# Reading an acidic edge: an antibody against a bacterial lipocalin-like protein

A binding site rich in acidic side chains poses an awkward problem. Carboxylates hold water tightly, so a binder must offer them something in exchange, and it must also make use of whatever greasy or basic surface lies between them. The target here was a lipocalin-like domain-containing protein from an unclassified *Mesorhizobium*. The binder was an antibody Fv, a heavy-chain variable domain paired with a light-chain one.

Everything said below about structure and binding was computed; none of it was measured in a laboratory.

Target sequence: MSQLKTLLLGSWRMTSWVYEILETGEVLDALGQNPRGIISYSADDRMMVFVLRTDRSTPAALVPTSNEKIALYDSMFAYAGTYSVEHDRIVHHIDMSWNQSWEGTEQVRYLETDGRTLLYRSAPAQNPLDGKDCVHTVRFEKITSTSSH

Starting binder, heavy chain then light chain: VH: EVQLQESGPSLVKPSQTLSLTCSVTGDSNPLNTNSWIRKFPGNKLEYMGYIEYDGLTYYHPSLKSRISITRDTSKNQYYLQLNSVTTEDTATYYCARSNMIYWGQGTSVTVSS VL: DIVLTQSPATLSVTPGDSVSLSCRASQSSLMEYHWYQQKSHESPRLLIKYPNYLLSGIPSRFSGSGSGTDFTLSINSVETEDFGMYFCQQSGSNSITFGGGTKLEIK

A model of the two together, with the target as the first chain:
């Protein structure tokens, strides 16, 4: 098990997610200013990620309306898969996703960590919604038990 | 249009503090990173540091003990302070924004007694 | 710290020649390598972000390539406006550094 993989094991709370539009250098929030997200890496080479946009609305009743379902779906993502750790990057191999079209795809992240904080940076890629080339930067803090004995 | 203008003294005495201001117009998005870079005589560039959207700073290790980068987002201004200057700090100083897409014209600073 | 070594230090060419400028990192990092041009009395100009992303407005005769520790800026058919200094820059875990530069000059 690499030293980098050992540092990654456990659960991480997302603290920010921004993306840069490469042509202009403009930086934008991906999911609002304070997104809620957790990413977890296990020793069995499995990972999970679950992310919510900042200001999601609670449905009025137990069963959401069609419009409420659309809003809830569009304001999150979640996937799981395996991961492989290379010298300076991690690859997520997605095999379960809230959007079925993501299954069988890969996500590459360049990273830096000291085991307490984690920075991910994507390769340049087109944003599927507007076709602009972007690089994403995501920051996390390690979730640790505070009740150690 | 995004425009950057450096301002400050052109002459500073050794052991004093160099203070420069970068005034930004045409963009007030706090998420854009502001950087300071200097060019020495002999065409060598040094990345001095930056300030990020959340106010976190990065400083080049060789400058860490004597550099400070700050900002006033209400004025859309970014500041460089370099303490205890020597003649080795003589350079042209640039500010840059939006991940180095936009640059100021630079300001020449001479450190001399 | 990551040291960037650019070679050659000076490259003398005739307009129309094709050239390659080398940047070698002392160790690999986050793949954040960028290329800048600086002409006399001008501010640096970002040409290429990451190894190979050419900004719009930069002539298509410029291209970038490389991975790991070895990166190249190529100019296909140099024009007179291309003479000047070229710098590579990296953003690593410990520092952000520029290479020493390559001067592209007329022969």
């Amino acid at each position: 098990m690499s030293q980098l993989k050992t540092l990654l094991l456990g659960s991480w709370r997302m603290t920010s997610w921004v993306y840069e539009i490469l042509e202009t250098g403009e930086v934008l929030d991906a999911l609002g200013q304070n997104p809620r997200g957790i990413i977890s890496y296990s020793a069995d080479d499995r990972m999970m990620v679950f992310v919510l946009r900042t200001d999601r609305s609670t449905p009025a009743a137990l069963v959401p309306t069609s419009n409420e379902k659309i809003a809830l779906y569009d304001s999150m993502f979640a996937y799981a898969g395996t991961y492989s750790v290379e010298h300076d990057r991690i690859v997520h191999h997605i095999d379960m996703s809230w959007n079925q079209s993501w299954e069988g795809t890969e996500q590459v992240r360049y990273l830096e960590t000291d085991g307490r904080t984690l920075l991910y940076r994507s390769a340049p890629a087109q944003n599927p919604l507007d076709g602009k080339d972007c690089v994403h930067t995501v920051r996390f803090e390690k979730i640790t038990s505070t009740s150690s004995h | 249009e995004v425009q950057l203008q450096e301002s400050g003294p052109s002459l500073v005495k050794p052991s004093q503090t160099l203070s420069l201001t970068c005034s930004v117009t045409g963009d007030s998005n706090p998420l854009n990173t502001n950087s300071w870079i200097r060019k020495f005589p002999g065409n060598k560039l040094e990345y001095m540091g930056y300030i990020e959207y959340d106010g976190l700073t990065y400083y080049h290790p060789s400058l860490k003990s004597r550099i400070s980068i700050t900002r006033d987002t209400s004025k859309n201004q970014y500041y460089l302070q370099l303490n205890s200057v020597t003649t080795e700090d003589t350079a042209t100083y640039y500010c840059a924004r939006s991940n180095m897409i936009y640059w100021g014209q630079g300001t020449s600073v001479t450190v001399s007694s | 710290d990551i040291v960037l070594t650019q070679s050659p230090a000076t490259l003398s060419v005739t307009p129309g020649d094709s050239v390659s400028l080398s940047c070698r990192a002392s160790q690999s990092s986050l793949m954040e390598y960028h290329w800048y041009q600086q002409k006399s009395h001008e501010s640096p100009r970002l040409l290429i972000k990451y190894p190979n992303y050419l900004l719009s407005g930069i002539p298509s005769r410029f291209s970038g390539s490389g991975s790991g520790t070895d990166f190249t800026l190529s100019i296909n058919s140099v024009e007179t406006e291309d003479f000047g200094m070229y710098f590579c820059q990296q953003s690593g875990s410990n520092s952000i550094t520029f290479g020493g530069g390559t001067k592209l000059e007329i022969k």

Residues are numbered sequentially along each chain, not by an antibody scheme. On the target, the site combined acidic residues (E20, E23, E26, D29, E112, D133) with a basic one, R121, and with nonpolar or aromatic surface at L22, V27, L28, Y110 and L111. In the starting model the heavy chain covered the V27 side, while the light chain reached E23, R121 and Y110. Each candidate below was built on the parent sequence, meaning the best design so far. Try to guess each result before reading on.

## 1. Heavy-chain L31->R

Heavy-chain L31, in CDR-H1, lay against target V27 and L28. The substitution exchanged a nonpolar side chain for a long, positively charged one.

The binder with R31 was predicted to outbind the parent sequence, and it became the new parent. In the model, R31 formed a salt bridge with target D29 and its side chain hydrogen-bonded to the backbone of V27. The likely reason is charge: arginine could pair with an acid that leucine could not satisfy.

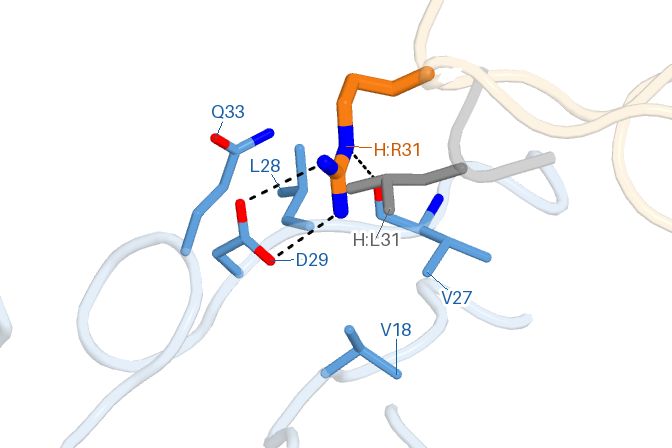
Close-up of heavy-chain L31->R with target residues V18, V27, L28, D29 and Q33; the old side chain is gray, the new one orange and the target's residues blue. In every panel, a dashed line is a polar contact in that particular model; the text counts only contacts that most of the models share.

## 2. Light-chain L55->W

Light-chain L55, in CDR-L2, rested on target E23. Tryptophan kept the position nonpolar but made it much larger and aromatic.

Under L55->W, predicted binding to the target was far worse, so the parent sequence stood. W55 still touched E23 and reached T24 as well. Elsewhere, however, heavy-chain N99 lost its contact and hydrogen bond with E20, and light-chain Y53 lost its hydrogen bond to D133. Perhaps the bulk of tryptophan disturbed these neighbors.

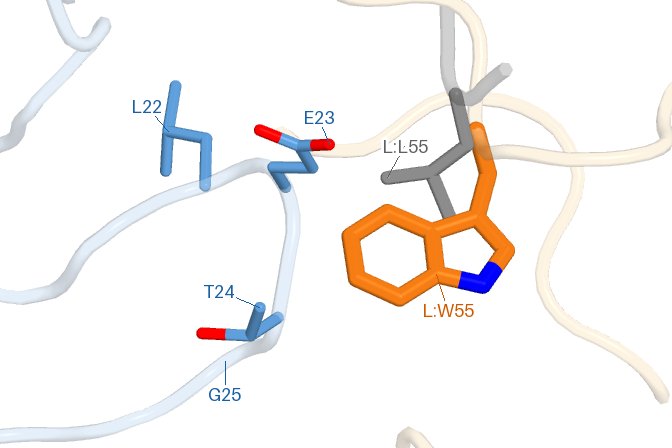
Close-up of light-chain L55->W with target residues L22, E23, T24 and G25.

## 3. Light-chain E32->F

Light-chain E32, in CDR-L1, formed a salt bridge with target R121. Phenylalanine removed the charge and put an aromatic ring in its place.

We tried E32->F, and binding to the target held steady, per the model; the parent sequence was kept. F32 lay against R121, and the backbone of light-chain S91 gained a hydrogen bond to the same arginine. These contacts may have offset the lost salt bridge, even though heavy-chain N99 also gave up its hydrogen bond to E20.

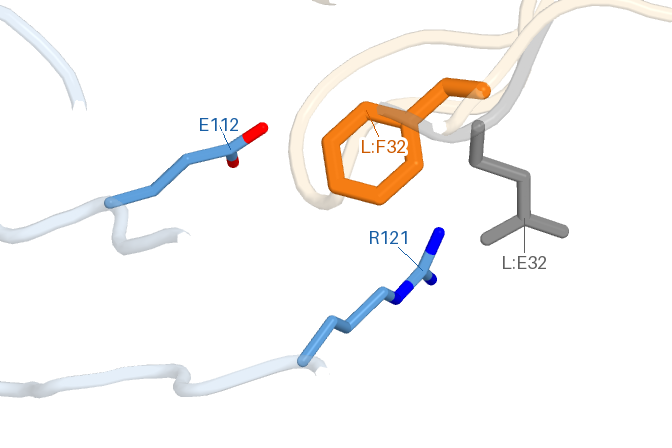
Close-up of light-chain E32->F with target residues E112 and R121.

## 4. Heavy-chain N32->Y with light-chain E32->F

This candidate joined the previous light-chain substitution to one in CDR-H1. Heavy-chain N32 had only light contact with target G25, E26 and V27, while light-chain E32 held its salt bridge with R121.

With both substitutions in place, the binder was predicted to underperform the parent sequence, which was retained. Y32 settled against G25 and E26, and F32 against Y110 and R121, but light-chain Y53 lost its contact with E23 and its hydrogen bond to D133. Since E32->F alone had come out level, the tyrosine, or its combination with phenylalanine, is the likelier source of the drop.

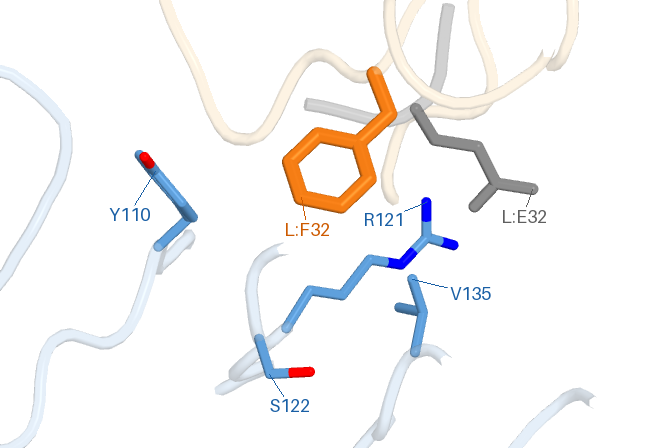
Close-up of light-chain E32->F, from the paired candidate, with target residues Y110, R121, S122 and V135.

## 5. Light-chain S56->L

Light-chain S56, in CDR-L2, hydrogen-bonded to target E23 through both its backbone and its side chain. Leucine could keep only the first of these.

The binder with L56 was predicted to match the parent sequence, so nothing was carried forward. The backbone hydrogen bond survived, and the leucine side chain now lay against E23. That surviving bond may explain why losing the serine hydroxyl cost so little.

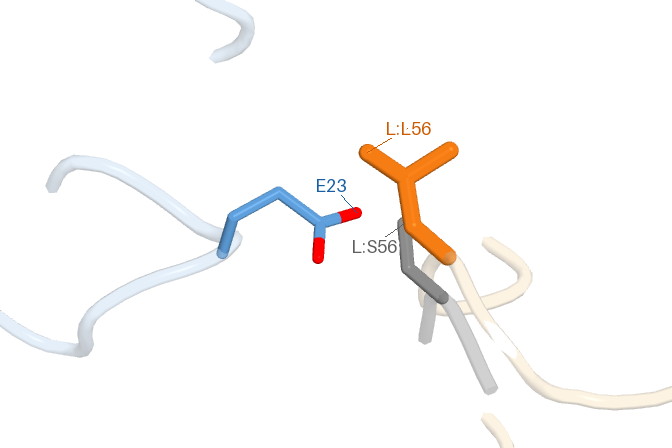
Close-up of light-chain S56->L with target residue E23.

## 6. Light-chain E32->F with light-chain L55->M

Both substitutions fell in the light chain. E32 paired with target R121, and L55 rested on E23. Methionine is nonpolar like leucine, but more flexible.

Under this pair, binding to the target was predicted to be worse, and the parent sequence remained. F32 moved onto Y110, M55 made only slight contact with L22 and E23, and the backbone of S56 lost its hydrogen bond to E23. Weaker engagement of E23 is a plausible cause, though the two substitutions were not separated.

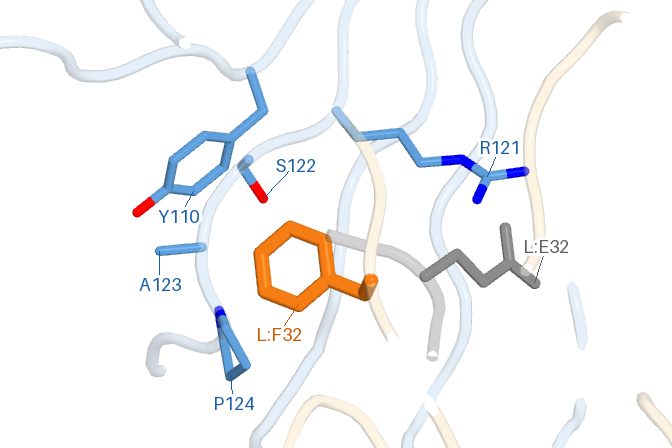
Close-up of light-chain E32->F, from the paired candidate, with target residues Y110, R121, S122, A123 and P124.

## 7. Heavy-chain S98->G with light-chain L55->Y

Heavy-chain S98, in CDR-H3, sat against target G25, and light-chain L55 against E23. Glycine removed a side chain; tyrosine added an aromatic ring with a hydroxyl.

We tried the pair together, and binding to the target rose, per the model. Both substitutions were carried forward. G98 kept only a light touch on T24 and G25. Y55 stayed against E23 and added a side-chain hydrogen bond to that residue's backbone, while heavy-chain N32 gained one to the backbone of E26. Tyrosine's mix of polar and aromatic character may have helped, but the glycine's share is unknown. One oddity was that light-chain E32 now sat near target E20, an acid beside an acid.

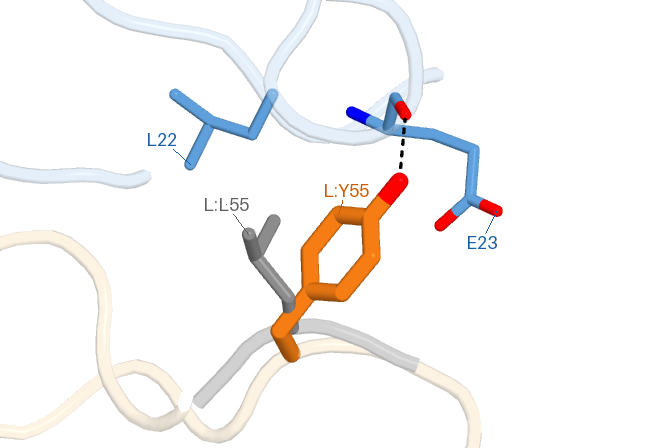
Close-up of light-chain L55->Y, from the paired candidate, with target residues L22 and E23.

## 8. Heavy-chain N99->K with light-chain L30->N

Heavy-chain N99, in CDR-H3, hydrogen-bonded to target E20. Light-chain L30, in CDR-L1, covered L111, E112, L119 and R121.

With N99->K and L30->N in place, the binder was predicted to match the parent sequence, which was kept. K99 formed a salt bridge with E20, whereas N30 retained only its contact with L119. A charge gained and nonpolar contact lost may have cancelled out, though only the pair was tested.

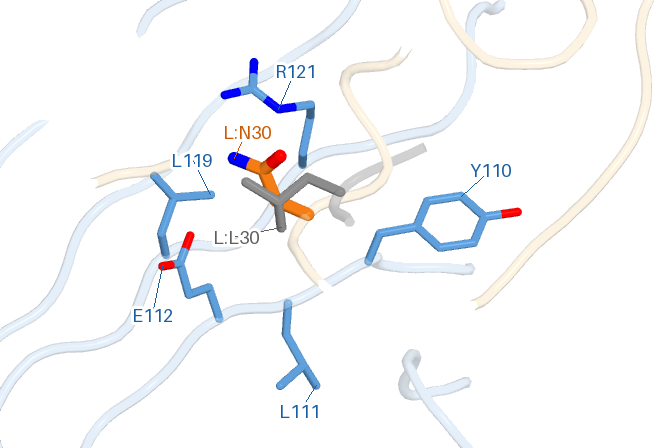
Close-up of light-chain L30->N, from the paired candidate, with target residues Y110, L111, E112, L119 and R121.

## 9. Light-chain Y55->I with light-chain G92->R

Light-chain Y55 lay against target E23 and hydrogen-bonded to its backbone. G92, in CDR-L3, just reached E112. Isoleucine is nonpolar; arginine brought a positive charge.

The binder with I55 and R92 was predicted to underperform the parent sequence, so neither was kept. R92 did form a salt bridge with E112, but I55 lost E23 and only grazed L22, and L30 lost its contacts with L119 and R121. The new ion pair apparently did not make up for those losses.

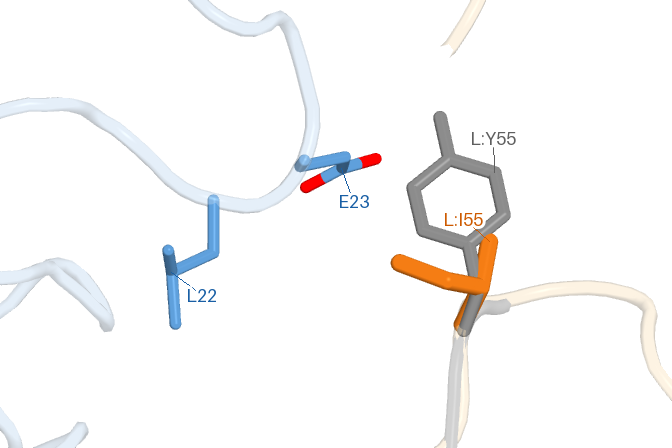
Close-up of light-chain Y55->I, from the paired candidate, with target residues L22 and E23.

## 10. Light-chain E32->F, in the newer parent

The parent sequence now carried heavy-chain G98 and light-chain Y55, so this substitution met new surroundings. Light-chain E32 still held its salt bridge with target R121, but also sat close to E20.

Under E32->F, binding to the target was predicted to be worse, and the parent sequence stood. F32 lay against R121 without pairing with its charge. Y55 shifted its contacts from E23 to L22, and K49 lost contact with L22. Loss of the salt bridge is a reasonable suspect, although the same loss had been tolerated in the earlier parent.

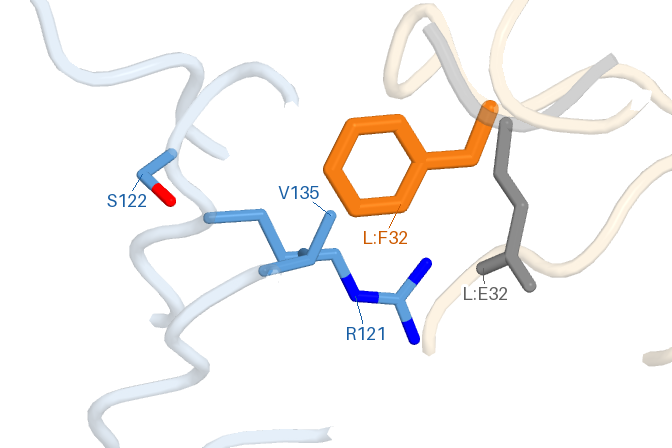
Close-up of light-chain E32->F with target residues R121, S122 and V135.

## 11. Light-chain L30->D

Light-chain L30 again covered target L111, E112, L119 and R121. Aspartate is smaller, polar and negatively charged.

We tried L30->D, and binding to the target dropped sharply, per the model; the parent sequence was retained. D30 touched Y110 instead, and heavy-chain N32 and N99 lost their hydrogen bonds to the E26 backbone and to E20. Heavy-chain E52 gained a salt bridge with R139, evidently too little to compensate. An acid probably suits this largely nonpolar patch poorly.

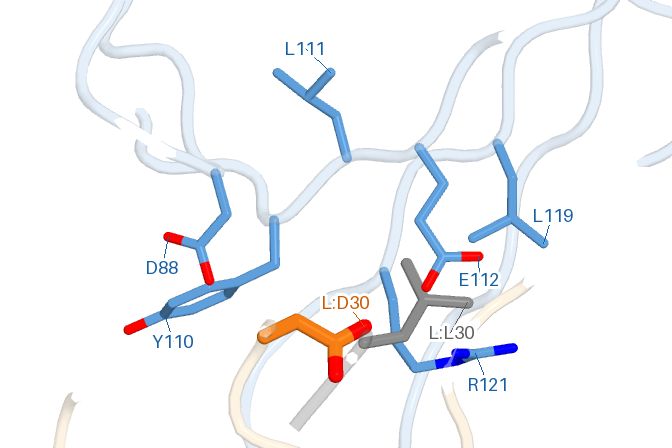
Close-up of light-chain L30->D with target residues D88, Y110, L111, E112, L119 and R121.

## 12. Light-chain S93->G

Light-chain S93, in CDR-L3, used its side chain to hydrogen-bond to target E112. Glycine has no side chain to offer.

With S93->G in place, the binder was predicted to match the parent sequence, and the serine stayed. The backbone of G93 hydrogen-bonded to E112 instead, and the backbone of S91 gained a hydrogen bond to R121. One bond probably stood in for the other.

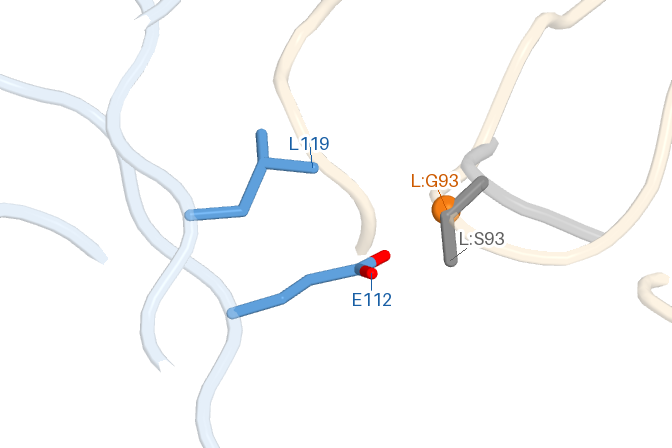
Close-up of light-chain S93->G with target residues E112 and L119.

## 13. Light-chain S56->Q

Light-chain S56 hydrogen-bonded to target E23 through its side chain. Glutamine is also polar and uncharged, but longer.

The binder with Q56 was predicted to equal the parent sequence, which was left unchanged. Q56 lay against E23 without the hydrogen bond. As with leucine earlier, continued contact with E23 may have been enough.

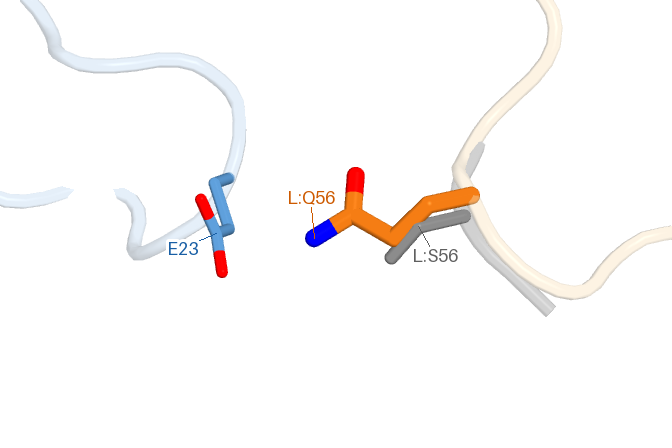
Close-up of light-chain S56->Q with target residue E23.

## 14. Light-chain E32->W

Light-chain E32 still paired with target R121 while sitting near E20. Tryptophan offered a larger aromatic surface than phenylalanine, again with no charge.

Under E32->W, binding to the target was predicted to be worse, so the glutamate remained. W32 lay against R121, and the S91 backbone hydrogen-bonded to it, but L30 lost its contacts with L119 and R121. In this parent, aromatic contact apparently did not replace the salt bridge.

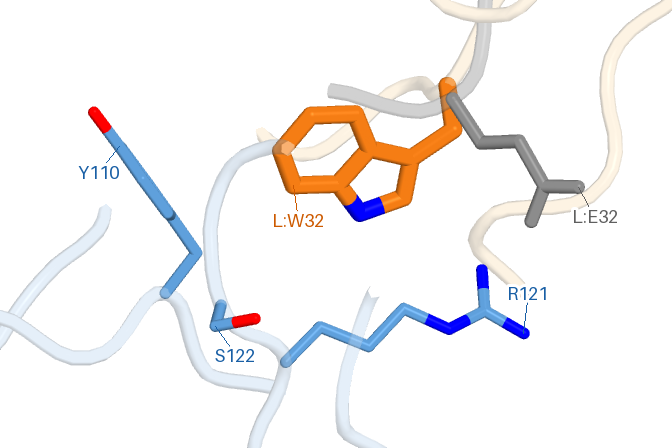
Close-up of light-chain E32->W with target residues Y110, R121 and S122.

## 15. Heavy-chain N32->K with light-chain Y55->M

Heavy-chain N32 hydrogen-bonded to the backbone of target E26. Light-chain Y55 lay against E23 and hydrogen-bonded to its backbone. The substitutions brought a positive charge to CDR-H1 and a flexible nonpolar chain to CDR-L2.

We tried both together, and binding to the target rose, per the model; they entered the parent sequence. K32 spread over T24, G25 and E26, with a side-chain hydrogen bond to the T24 backbone. M55 kept its contact with E23, Y53 regained contact and a hydrogen bond there, and light-chain E32 no longer crowded E20. A positive charge near E26 makes sense, but the two contributions cannot be divided.

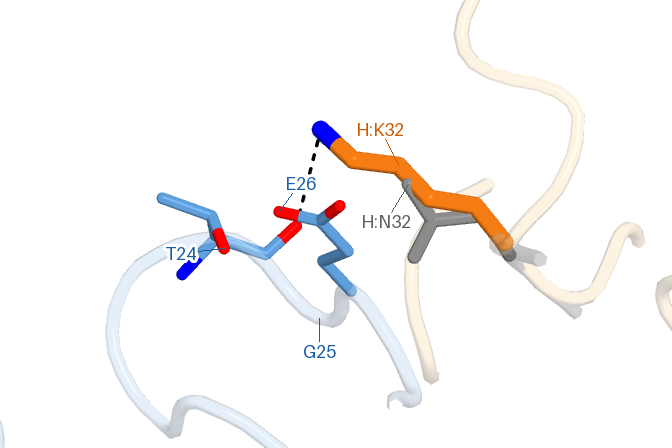
Close-up of heavy-chain N32->K, from the paired candidate, with target residues T24, G25 and E26.

## 16. Light-chain L30->D, in the newer parent

Light-chain L30 now covered target L111, E112 and L119. The aspartate substitution was repeated with K32 and M55 present.

With L30->D in place, the binder was predicted to underperform the parent sequence, and leucine was kept. D30 did form a salt bridge with R121, but it also sat close to the acidic E112 and gave up the leucine's nonpolar contacts. Those costs probably outweighed the new pairing.

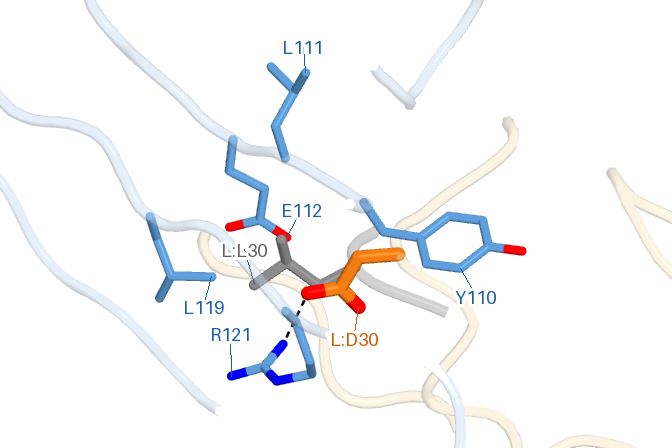
Close-up of light-chain L30->D with target residues Y110, L111, E112, L119 and R121.

## The best design

The best design was the parent sequence left standing at the end. It carried heavy-chain L31->R, N32->K and S98->G, and light-chain L55->M. It was predicted to bind far better than the starting binder, and its modelled interface was a confident one.

Best binder, heavy chain then light chain: VH: EVQLQESGPSLVKPSQTLSLTCSVTGDSNPRKTNSWIRKFPGNKLEYMGYIEYDGLTYYHPSLKSRISITRDTSKNQYYLQLNSVTTEDTATYYCARGNMIYWGQGTSVTVSS VL: DIVLTQSPATLSVTPGDSVSLSCRASQSSLMEYHWYQQKSHESPRLLIKYPNYLMSGIPSRFSGSGSGTDFTLSINSVETEDFGMYFCQQSGSNSITFGGGTKLEIK

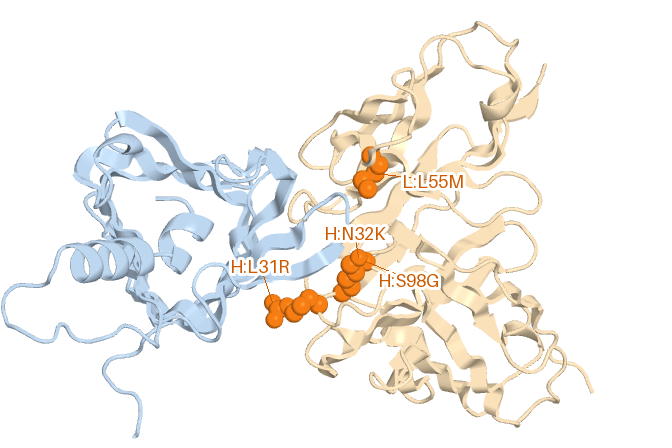
The whole final complex, with the target pale blue, the binder pale orange, and the side chains that differ from the start shown as orange spheres.

## What this target wants from a binder

The predictions favored positive charge in CDR-H1. Heavy-chain R31, tested alone, answered D29. K32 suited the stretch from T24 to E26, though it arrived together with light-chain M55, and tyrosine at position 32 appeared only in a weaker pair. In CDR-H3, N99 reached E20 by hydrogen bond; lysine there came out level alongside another change. G98 was acceptable, but its own value was never isolated.

On the light chain, position 30 favored a nonpolar residue against L111 and L119. Aspartate did poorly in both parents, while asparagine was tested only in a pair that came out level. Position 32 favored glutamate, which pairs with R121: aromatic replacements ranged from neutral to harmful.

Position 55 favored a side chain that stays on E23 without excess bulk. Tyrosine and methionine each appeared in improved pairs, methionine also in a weaker one where it hardly met E23, and tryptophan was strongly disfavored. Positions 56 and 93 were forgiving, provided that contact with E23 and E112 respectively was kept. Y53, never varied, also bridged E23 and D133 in the final model.

The broader lesson is to meet the acids with positive charge or hydrogen bonds, save the binder's own acid for R121, and keep nonpolar cover over the leucines. A new salt bridge is not a sufficient argument for a substitution: two candidates gained one at the mutated position and were still predicted to bind less well.